# Side-chain swaps in an antibody Fv against acylphosphatase

This site on acylphosphatase posed a mixed chemical problem. Charged side chains, exposed loop backbone, leucines and tryptophans lay close together, so a binder had to cover greasy surface while making up for the water it stripped from polar groups.

Target sequence: MIKKTSIKIVHIFITGRVQGVSYRWWFQKEAEKKKIIGWVRNRTSNRVEAEIAGDESNINEMIKNCKSGPLLAEVENVVINSVDQLTQVNKNIKGIKILETI

Starting Fv: VH: EVQLVQSGAEVKKPGESLKISCKGSGYSITEDVIGWVRQMPGKGLEWMGYILPYISDARYSEKFKVQVTISADKSISTAYLQWSSLKASDTAMYYCARIEDGPGGSYELDVWGQGTLVTVSS VL: DIVMTQTPLSLSVTPGQPASISCRSSQSLVDSNGDTYLHWYLQKPGQSPQLLIYEVSNRFSGVPDRFSGSGSGTDFTLKISRVEAEDVGVYYCMQSMYKLATFGQGTKVEIK

The two are predicted to dock like this:
């Protein structure tokens, strides 16, 4: 029995009313439930930026959930900047890191 | 220590304008939510509205939507509550309070200002 | 509009005795993730309100363990296991799910 290893990496920007509404902390919690790893941060251009890796179905579901976000968020768009595939994920990476605003 | 420091008490007459302030001390309010709460003499707490200072997005409860303006100046870590024409019924204590942009995400008001008493009388 | 109803509106308690305050919302405060948006505040005489309990049952930093919160959906309770003199003031529940905020009417707690 051969398991399909569909590790998908996406780099995304989330636009709209997404800063100051606990979006990054919601993002971290949601992504970790789906065993997704990576990072999320605010950008000074009024966006949330993330790069995340995980099982393809979980990544697709995460992107769908990002269109709603937490209760105070009013998401305008979720922009997929790039998509890649991996055969193996670095085992030392755990969870979602919240990076400094740039 | 994180504090919200409000401007001092005001005694005004009907028809006058007023702008009261709420300044972050020990931190910047820029990435948080700042809410405003009214307490009329001897009454309970009423939610007036809030602002997201980073993007200058203010939202109001329906009762207060045309009566006040909520604004912020993020360069000096200060939020404002403003009336263009005060009425005697505006006599109240006004609090600012913050919702931290952080863990939890349940939007509790964890830090409160000391309050600004506004008295409007003829 | 959501309505937050507290009972009783006034409570007179002998020191060392328990106290219990109910808060009921007109709509569920539970989101699709199971998180509940109900908080409790205490306003002591002459002071600003202060956060006491967040998200139903979590005590805020520095809050004594004689305070406990419970409930689900629309019905919530704040309990003080042994009321002390410094516990006097007005207690408010608050929902933060709909139009950000609505407070209950307040429950005044006094020592008799």
């Amino acid at each position: 029995m051969i398991k399909k290893t569909s590790i998908k990496i996406v780099h995304i920007f989330i636009t709209g009313r997404v800063q100051g509404v606990s979006y990054r902390w919601w993002f971290q919690k949601e992504a970790e439930k789906k065993k997704i790893i990576g990072w999320v941060r605010n950008r000074t251009s009024n966006r949330v930026e993330a790069e995340i890796a995980g099982d393809e179905s979980n990544i697709n579901e995460m992107i769908k959930n990002c269109k709603s976000g937490p209760l105070l968020a009013e998401v305008e768009n979720v922009v997929i900047n790039s998509v890649d595939q991996l055969t193996q994920v670095n085992k030392n990476i755990k969870g979602i890191k919240i990076l400094e605003t740039i | 220590e994180v504090q919200l420091v409000q401007s001092g008490a005001e005694v005004k007459k009907p028809g006058e304008s007023l702008k009261i302030s709420c300044k972050g001390s020990g931190y910047s309010i820029t990435e948080d939510v700042i809410g405003w709460v009214r307490q009329m003499p001897g009454k309970g707490l009423e939610w007036m509205g809030y602002i997201l200072p980073y993007i200058s997005d203010a939202r109001y409860s329906e009762k207060f939507k045309v009566q006040v303006t909520i604004s912020a100046d993020k360069s000096i870590s200060t939020a404002y509550l403003q009336w263009s024409s005060l009425k005697a019924s505006d006599t109240a204590m006004y609090y600012c309070a913050r919702i931290e942009d952080g863990p939890g995400g349940s939007y509790e008001l964890d830090v409160w200002g000391q309050g600004t008493l506004v008295t409007v009388s003829s | 509009d959501i309505v937050m109803t507290q009972t009783p509106l006034s409570l007179s308690v002998t020191p060392g005795q328990p106290a219990s305050i109910s808060c009921r919302s007109s709509q569920s405060l539970v989101d699709s993730n199971g998180d509940t948006y109900l908080h409790w505040y205490l306003q002591k005489p002459g002071q600003s309100p202060q956060l006491l309990i967040y998200e139903v049952s979590n005590r805020f930093s520095g809050v004594p363990d004689r305070f406990s919160g419970s409930g689900s959906g629309t019905d919530f309770t704040l309990k003080i296991s042994r009321v002390e003199a410094e516990d006097v003031g007005v207690y408010y529940c608050m929902q933060s799910m709909y139009k950000l905020a609505t407070f209950g009417q307040g429950t005044k707690v006094e020592i008799k």

Every structure and every verdict on binding here came from computation, not measurement. Binder residues carry a VH or VL prefix, and numbering runs sequentially along each chain rather than by an antibody scheme. Each mutant was built on the running best, initially the starting Fv, and compared with it.

## VH E31S and VH R59L

VH E31, in CDR-H1, grazed target G20, R24 and T101. VH R59, in CDR-H2, formed a salt bridge with target E74 while lying against the like-charged target R17. From what the model said, swapping them for serine and leucine likely diminished binding greatly, and the pair was dropped. No reliable pose emerged. Losing the salt bridge may have hurt, but neither swap was tested alone.

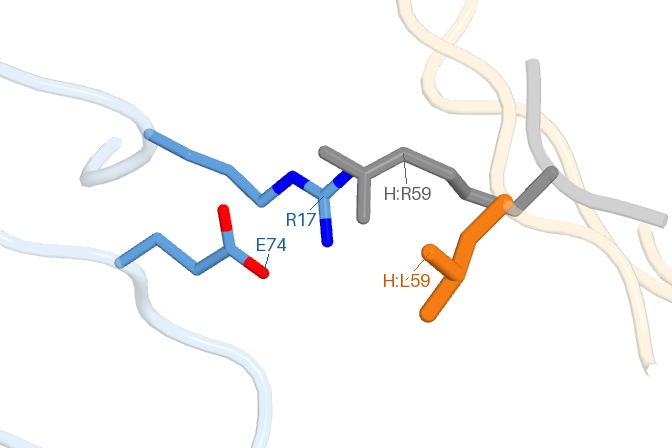
VH R59L beside target R17 and E74, with the old side chain gray, the new one orange and target residues blue. The close-ups each come from a single predicted structure, whose polar contacts are dashed; a bond that most other predictions lack is treated as absent in the text.

## VH E100Q

This swap neutralized VH E100, a CDR-H3 residue that only brushed target S22. I called it neutral for predicted binding and did not keep it. Glutamine made the same faint contact, suggesting that the charge contributed little.

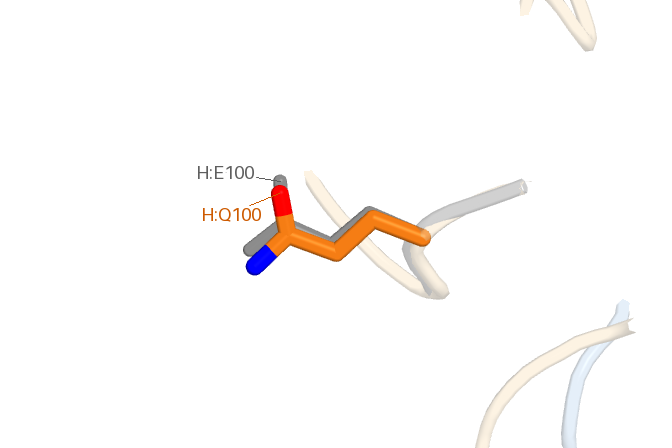
VH E100Q, with no target residue near enough to draw.

## VH Y107D

VH Y107, in CDR-H3, hydrogen-bonded to the backbone of target V21 and L72 and rested against target L71 and L72. Once aspartate was introduced, the Fv became a far weaker predicted binder, and the tyrosine stayed. The mutant could not be placed with confidence. A short, charged side chain probably made a poor neighbor for two leucines.

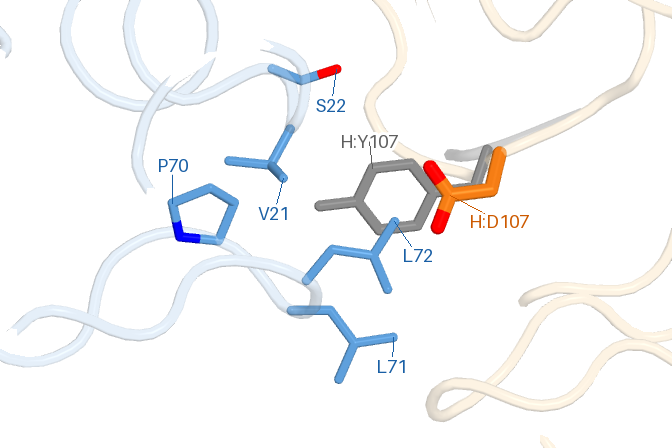
VH Y107D with target V21, S22, P70, L71 and L72.

## VH V33T and VH E108A

VH V33, in CDR-H1, lightly touched target G20 and L72, while VH E108, in CDR-H3, had no lasting target contact. The takeaway for threonine and alanine here: predicted binding deteriorated sharply, and neither was kept. The pose was uncertain, and the sparse original contacts did not explain so large a loss.

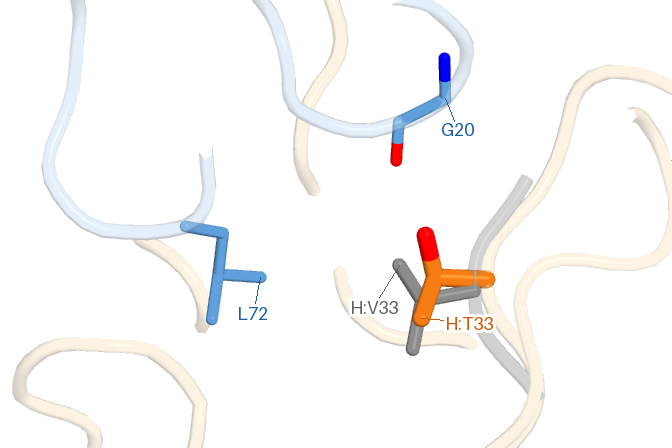
VH V33T laid onto the earlier design's pose, near target G20 and L72.

## VH V33N and VH R59Q

Amides replaced VH V33, at the fringe of target G20 and L72, and VH R59, which paired with target E74 beside target R17. The computed call: far worse, leaving the running best unchanged. No dependable pose was found. Both positions had now appeared in two poor double mutants, which hinted that they mattered without isolating either.

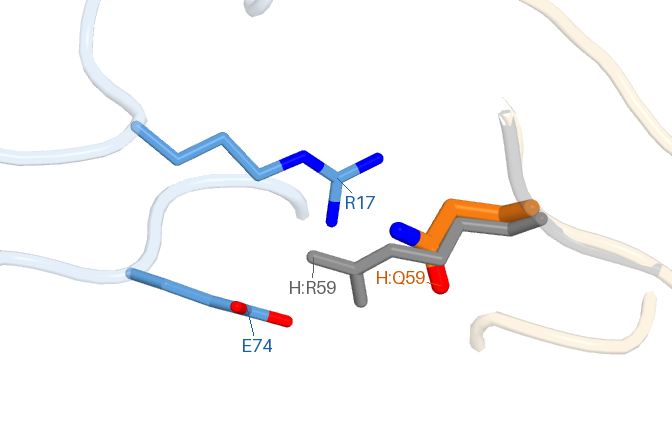
VH R59Q laid onto the earlier design's pose, near target R17 and E74.

## VH D32R and VH L52P

VH D32, in CDR-H1, made no consistent target contact, whereas VH L52, in CDR-H2, leaned on target R17 and V21. According to the model, arginine and proline likely diminished binding severely, so both were discarded. The complex had no trustworthy pose. Proline may have distorted CDR-H2, though the charge reversal could also have unsettled CDR-H1.

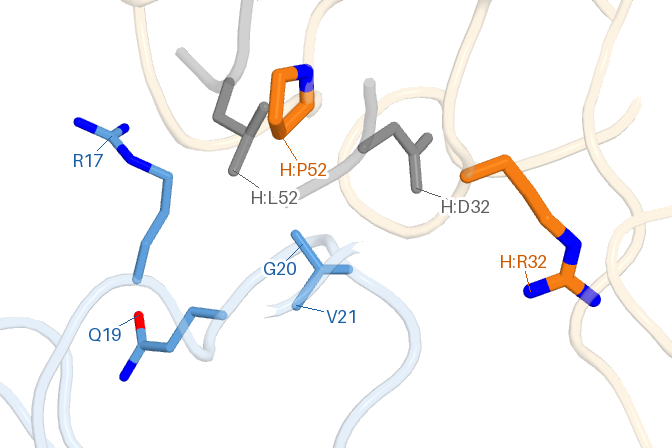
VH L52P and VH D32R with target R17, Q19, G20 and V21.

## VH G104S

VH G104, in CDR-H3, just reached target K29. I called serine a predicted winner for binding, and this mutant became the running best. Serine also only grazed target K29, while VH L52 lost its contact with target V21 and VL D35 lost its salt bridge to target K29. These contacts did not explain the gain; replacing a flexible glycine may have steadied the loop.

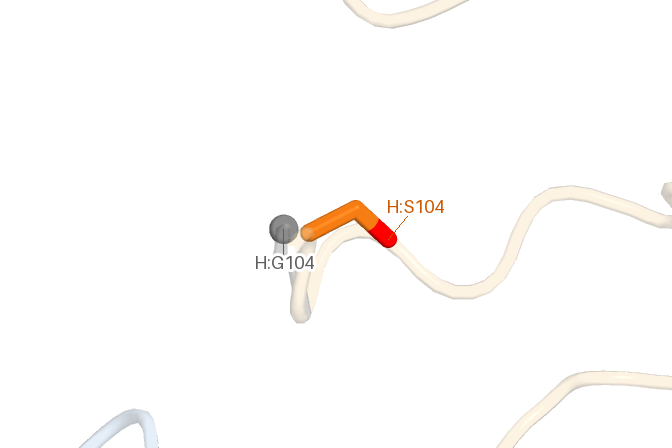
VH G104S, with no target residue within drawing distance.

## VH G105L

The neighboring VH G105 made only glancing contact with target S22. With leucine introduced, the Fv became a tighter binder in the model, and the swap was carried forward. Leucine settled against target W25 and W26. Elsewhere, VH I55 met target R17, and the VH P103 backbone hydrogen-bonded to target K29. The likely benefit was burial of aromatic surface that glycine had no side chain to cover.

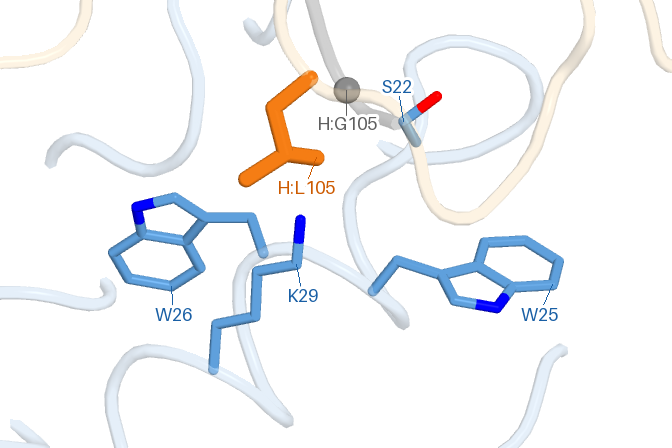
VH G105L with target S22, W25, W26 and K29.

## VH D57V

VH D57, in CDR-H2, formed a salt bridge with target R17. The takeaway for valine: modelled binding deteriorated steeply, so aspartate remained. Valine scarcely reached target R17, and VL M97 slipped off target L71. The target arginine had probably lost an important countercharge, especially with the positive VH R59 nearby.

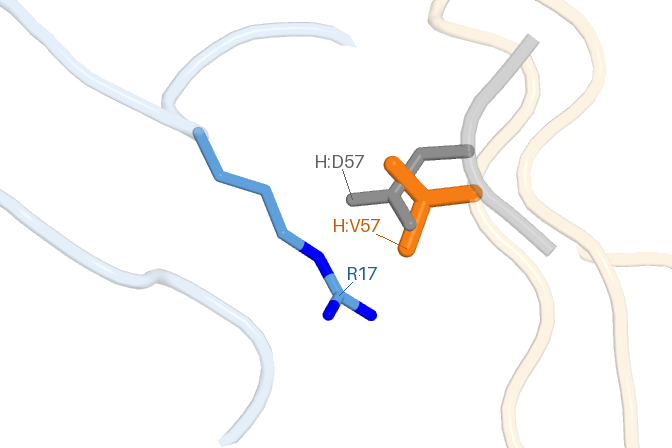
VH D57V beside target R17.

## VH D101F

VH D101, in CDR-H3, lay against target G20, hydrogen-bonded to the target S22 backbone and formed a salt bridge with target R24. The predicted call for phenylalanine: far worse, and not kept. The ring pressed against target V21, S22 and L72, and a few contacts appeared elsewhere. However, the aspartate's polar bonds vanished, as did backbone hydrogen bonds from VH G102 to target S22 and VH P103 to target K29. Added packing apparently could not replace that network.

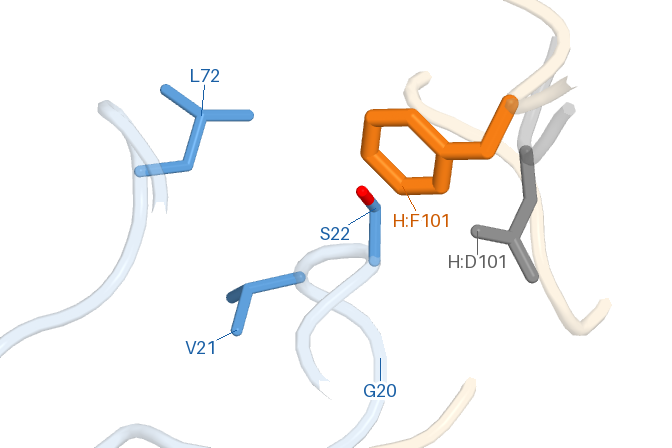
VH D101F with target G20, V21, S22 and L72, the old binder laid onto the new pose.

## VH Y54K and VH Y107V

VH Y54, in CDR-H2, rested on target Q19. VH Y107 covered target L71 and L72 and bonded to the backbone of target V21 and L72. I called the lysine and valine pair a winner for predicted binding, and both entered the running best.

Lysine kept the contact with target Q19 and added a hydrogen bond to it. Valine gave up the tyrosine's hydrogen bonds but still covered both leucines, suggesting that nonpolar contact was the main need there. VH D101 also gained a bond to the target V21 backbone. Neither swap could be credited alone.

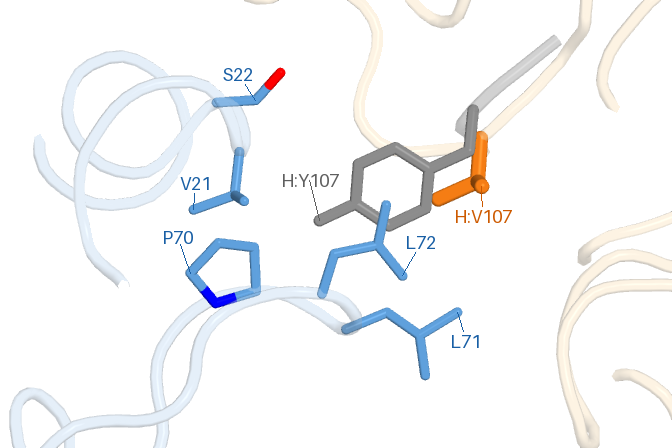
VH Y107V with target V21, S22, P70, L71 and L72.

## VL S96M

VL S96, in CDR-L3, skimmed target L71. Once methionine was introduced, the Fv became a weaker predicted binder, and serine was retained. Methionine engaged target L71 no better, and VL L100 lost contact with target L72. The extra bulk may have nudged CDR-L3 out of place.

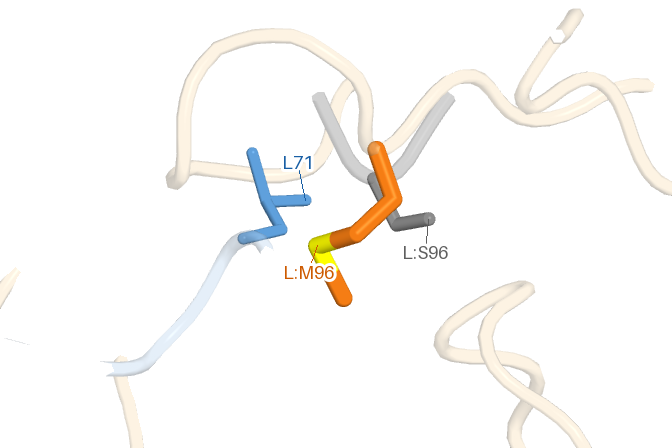
VL S96M beside target L71.

## VH Y50R

VH Y50, in CDR-H2, lay against target R17 and hydrogen-bonded to it. The takeaway for arginine: computed binding deteriorated greatly, and the swap was dropped. Both interactions gave way to a close approach of two positive charges, and VL L100 came off target L72. Repulsion probably compounded the loss of the tyrosine's contacts.

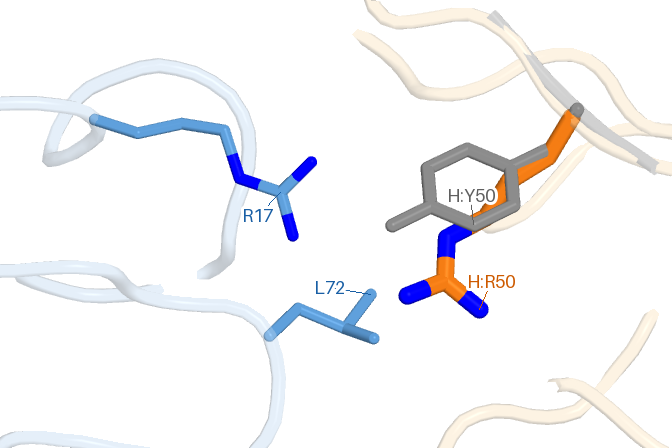
VH Y50R with target R17 and L72.

## VH S104D

In the running best, VH S104 only brushed target S22. The modelled call for aspartate: far worse, so serine stayed. Aspartate made the same marginal contact, and VH L52 parted from target G20. Such small changes hardly explained the result, although a charge here might have been costly to desolvate or altered the loop's shape.

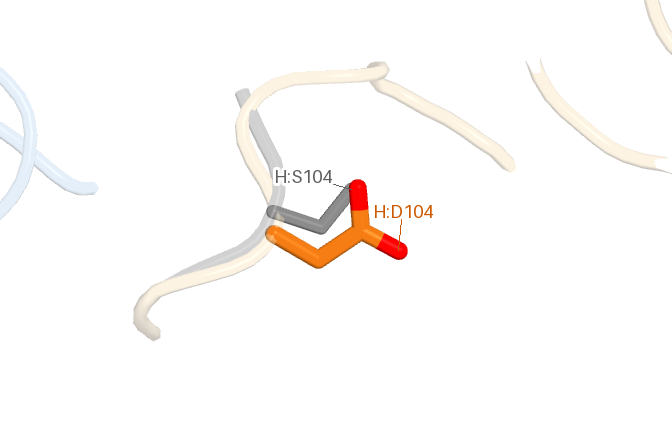
VH S104D, with no target residue close enough to show.

## VH D57M

VH D57 still paired with target R17, but now also sat near the like-charged target E74. From what the model said, methionine likely diminished binding by a wide margin, and it was not adopted. It lay along target R17 without a salt bridge, while VH K54 lost its packing against target Q19 and VH D101 its bond to target V21. As with valine, a nonpolar side chain seemed no substitute for the charge.

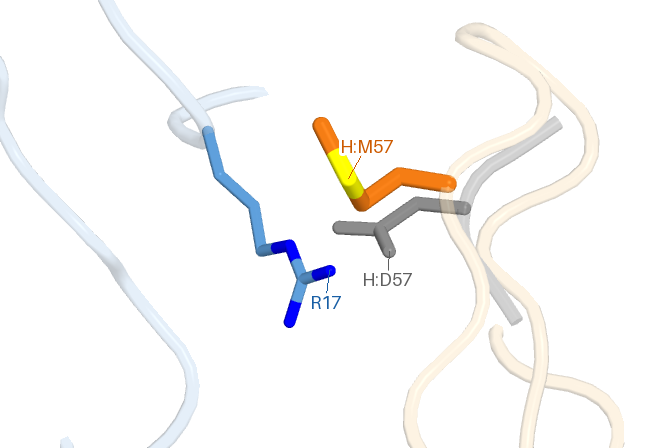
VH D57M beside target R17.

## VH D101N and VH V107N

VH D101 touched target G20, bonded to the backbone of target V21 and S22, and paired with target R24. VH V107 covered target L71 and L72. I called the double asparagine mutant a loser for predicted binding, and the running best stood.

VH N101 still touched target G20 and hydrogen-bonded to target S22, but lost the salt bridge and the bond to target V21. VH N107 held only target L72. A new salt bridge between VL K99 and target E74 apparently did not compensate. Lost charge, reduced nonpolar cover or both could have been responsible.

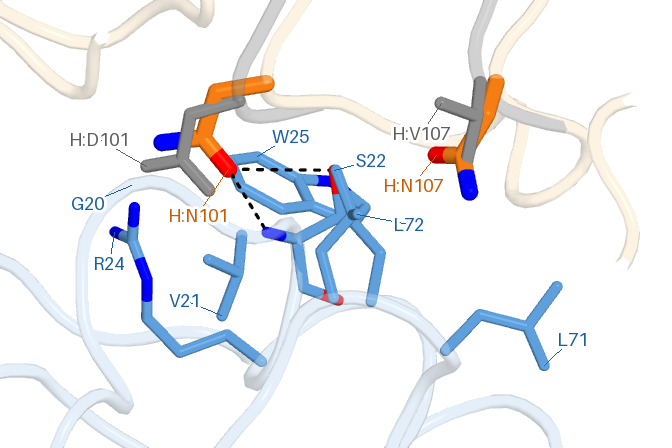
VH D101N and VH V107N with target G20, V21, S22, R24, W25, L71 and L72.

## The Fv with VH Y54K, G104S, G105L and Y107V

The best design overall carried these four swaps. It was predicted to bind far better than the start, with a confidently modelled interface.

Final Fv: VH: EVQLVQSGAEVKKPGESLKISCKGSGYSITEDVIGWVRQMPGKGLEWMGYILPKISDARYSEKFKVQVTISADKSISTAYLQWSSLKASDTAMYYCARIEDGPSLSVELDVWGQGTLVTVSS VL: DIVMTQTPLSLSVTPGQPASISCRSSQSLVDSNGDTYLHWYLQKPGQSPQLLIYEVSNRFSGVPDRFSGSGSGTDFTLKISRVEAEDVGVYYCMQSMYKLATFGQGTKVEIK

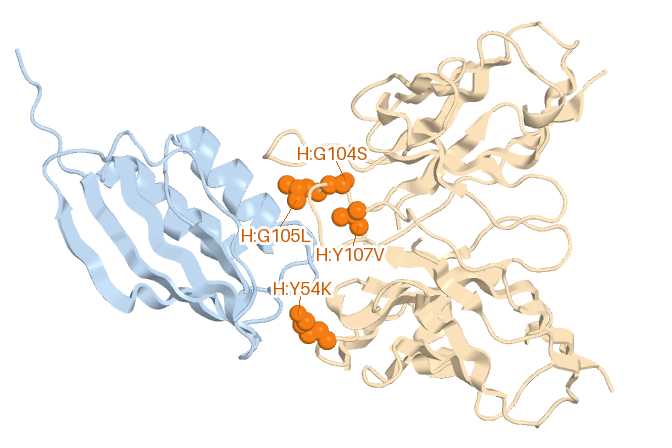
The whole final complex, with the target pale blue, the binder pale orange and side chains that differ from the start as orange spheres.

The predictions favored an acid for each of two target arginines: VH D57 for R17, supported by the VH Y50 ring and VH L52, and VH D101 for R24 and the nearby loop backbone. They also favored aliphatic cover for the greasy patches, with VH L105 on target W25 and W26, and VH V107 on target L71 and L72, flanked by VL Y37 and VL L100. The valine was tested only together with VH K54, which hydrogen-bonded to target Q19. At VH 104, small, neutral serine fared best.

The predictions argued against removing either acid, facing target R17 with arginine at VH 50, putting aspartate at VH 104 or VH 107, and enlarging VL S96 to methionine. On the less direct evidence of double mutants, they also favored leaving VH V33, VH L52 and VH R59 alone.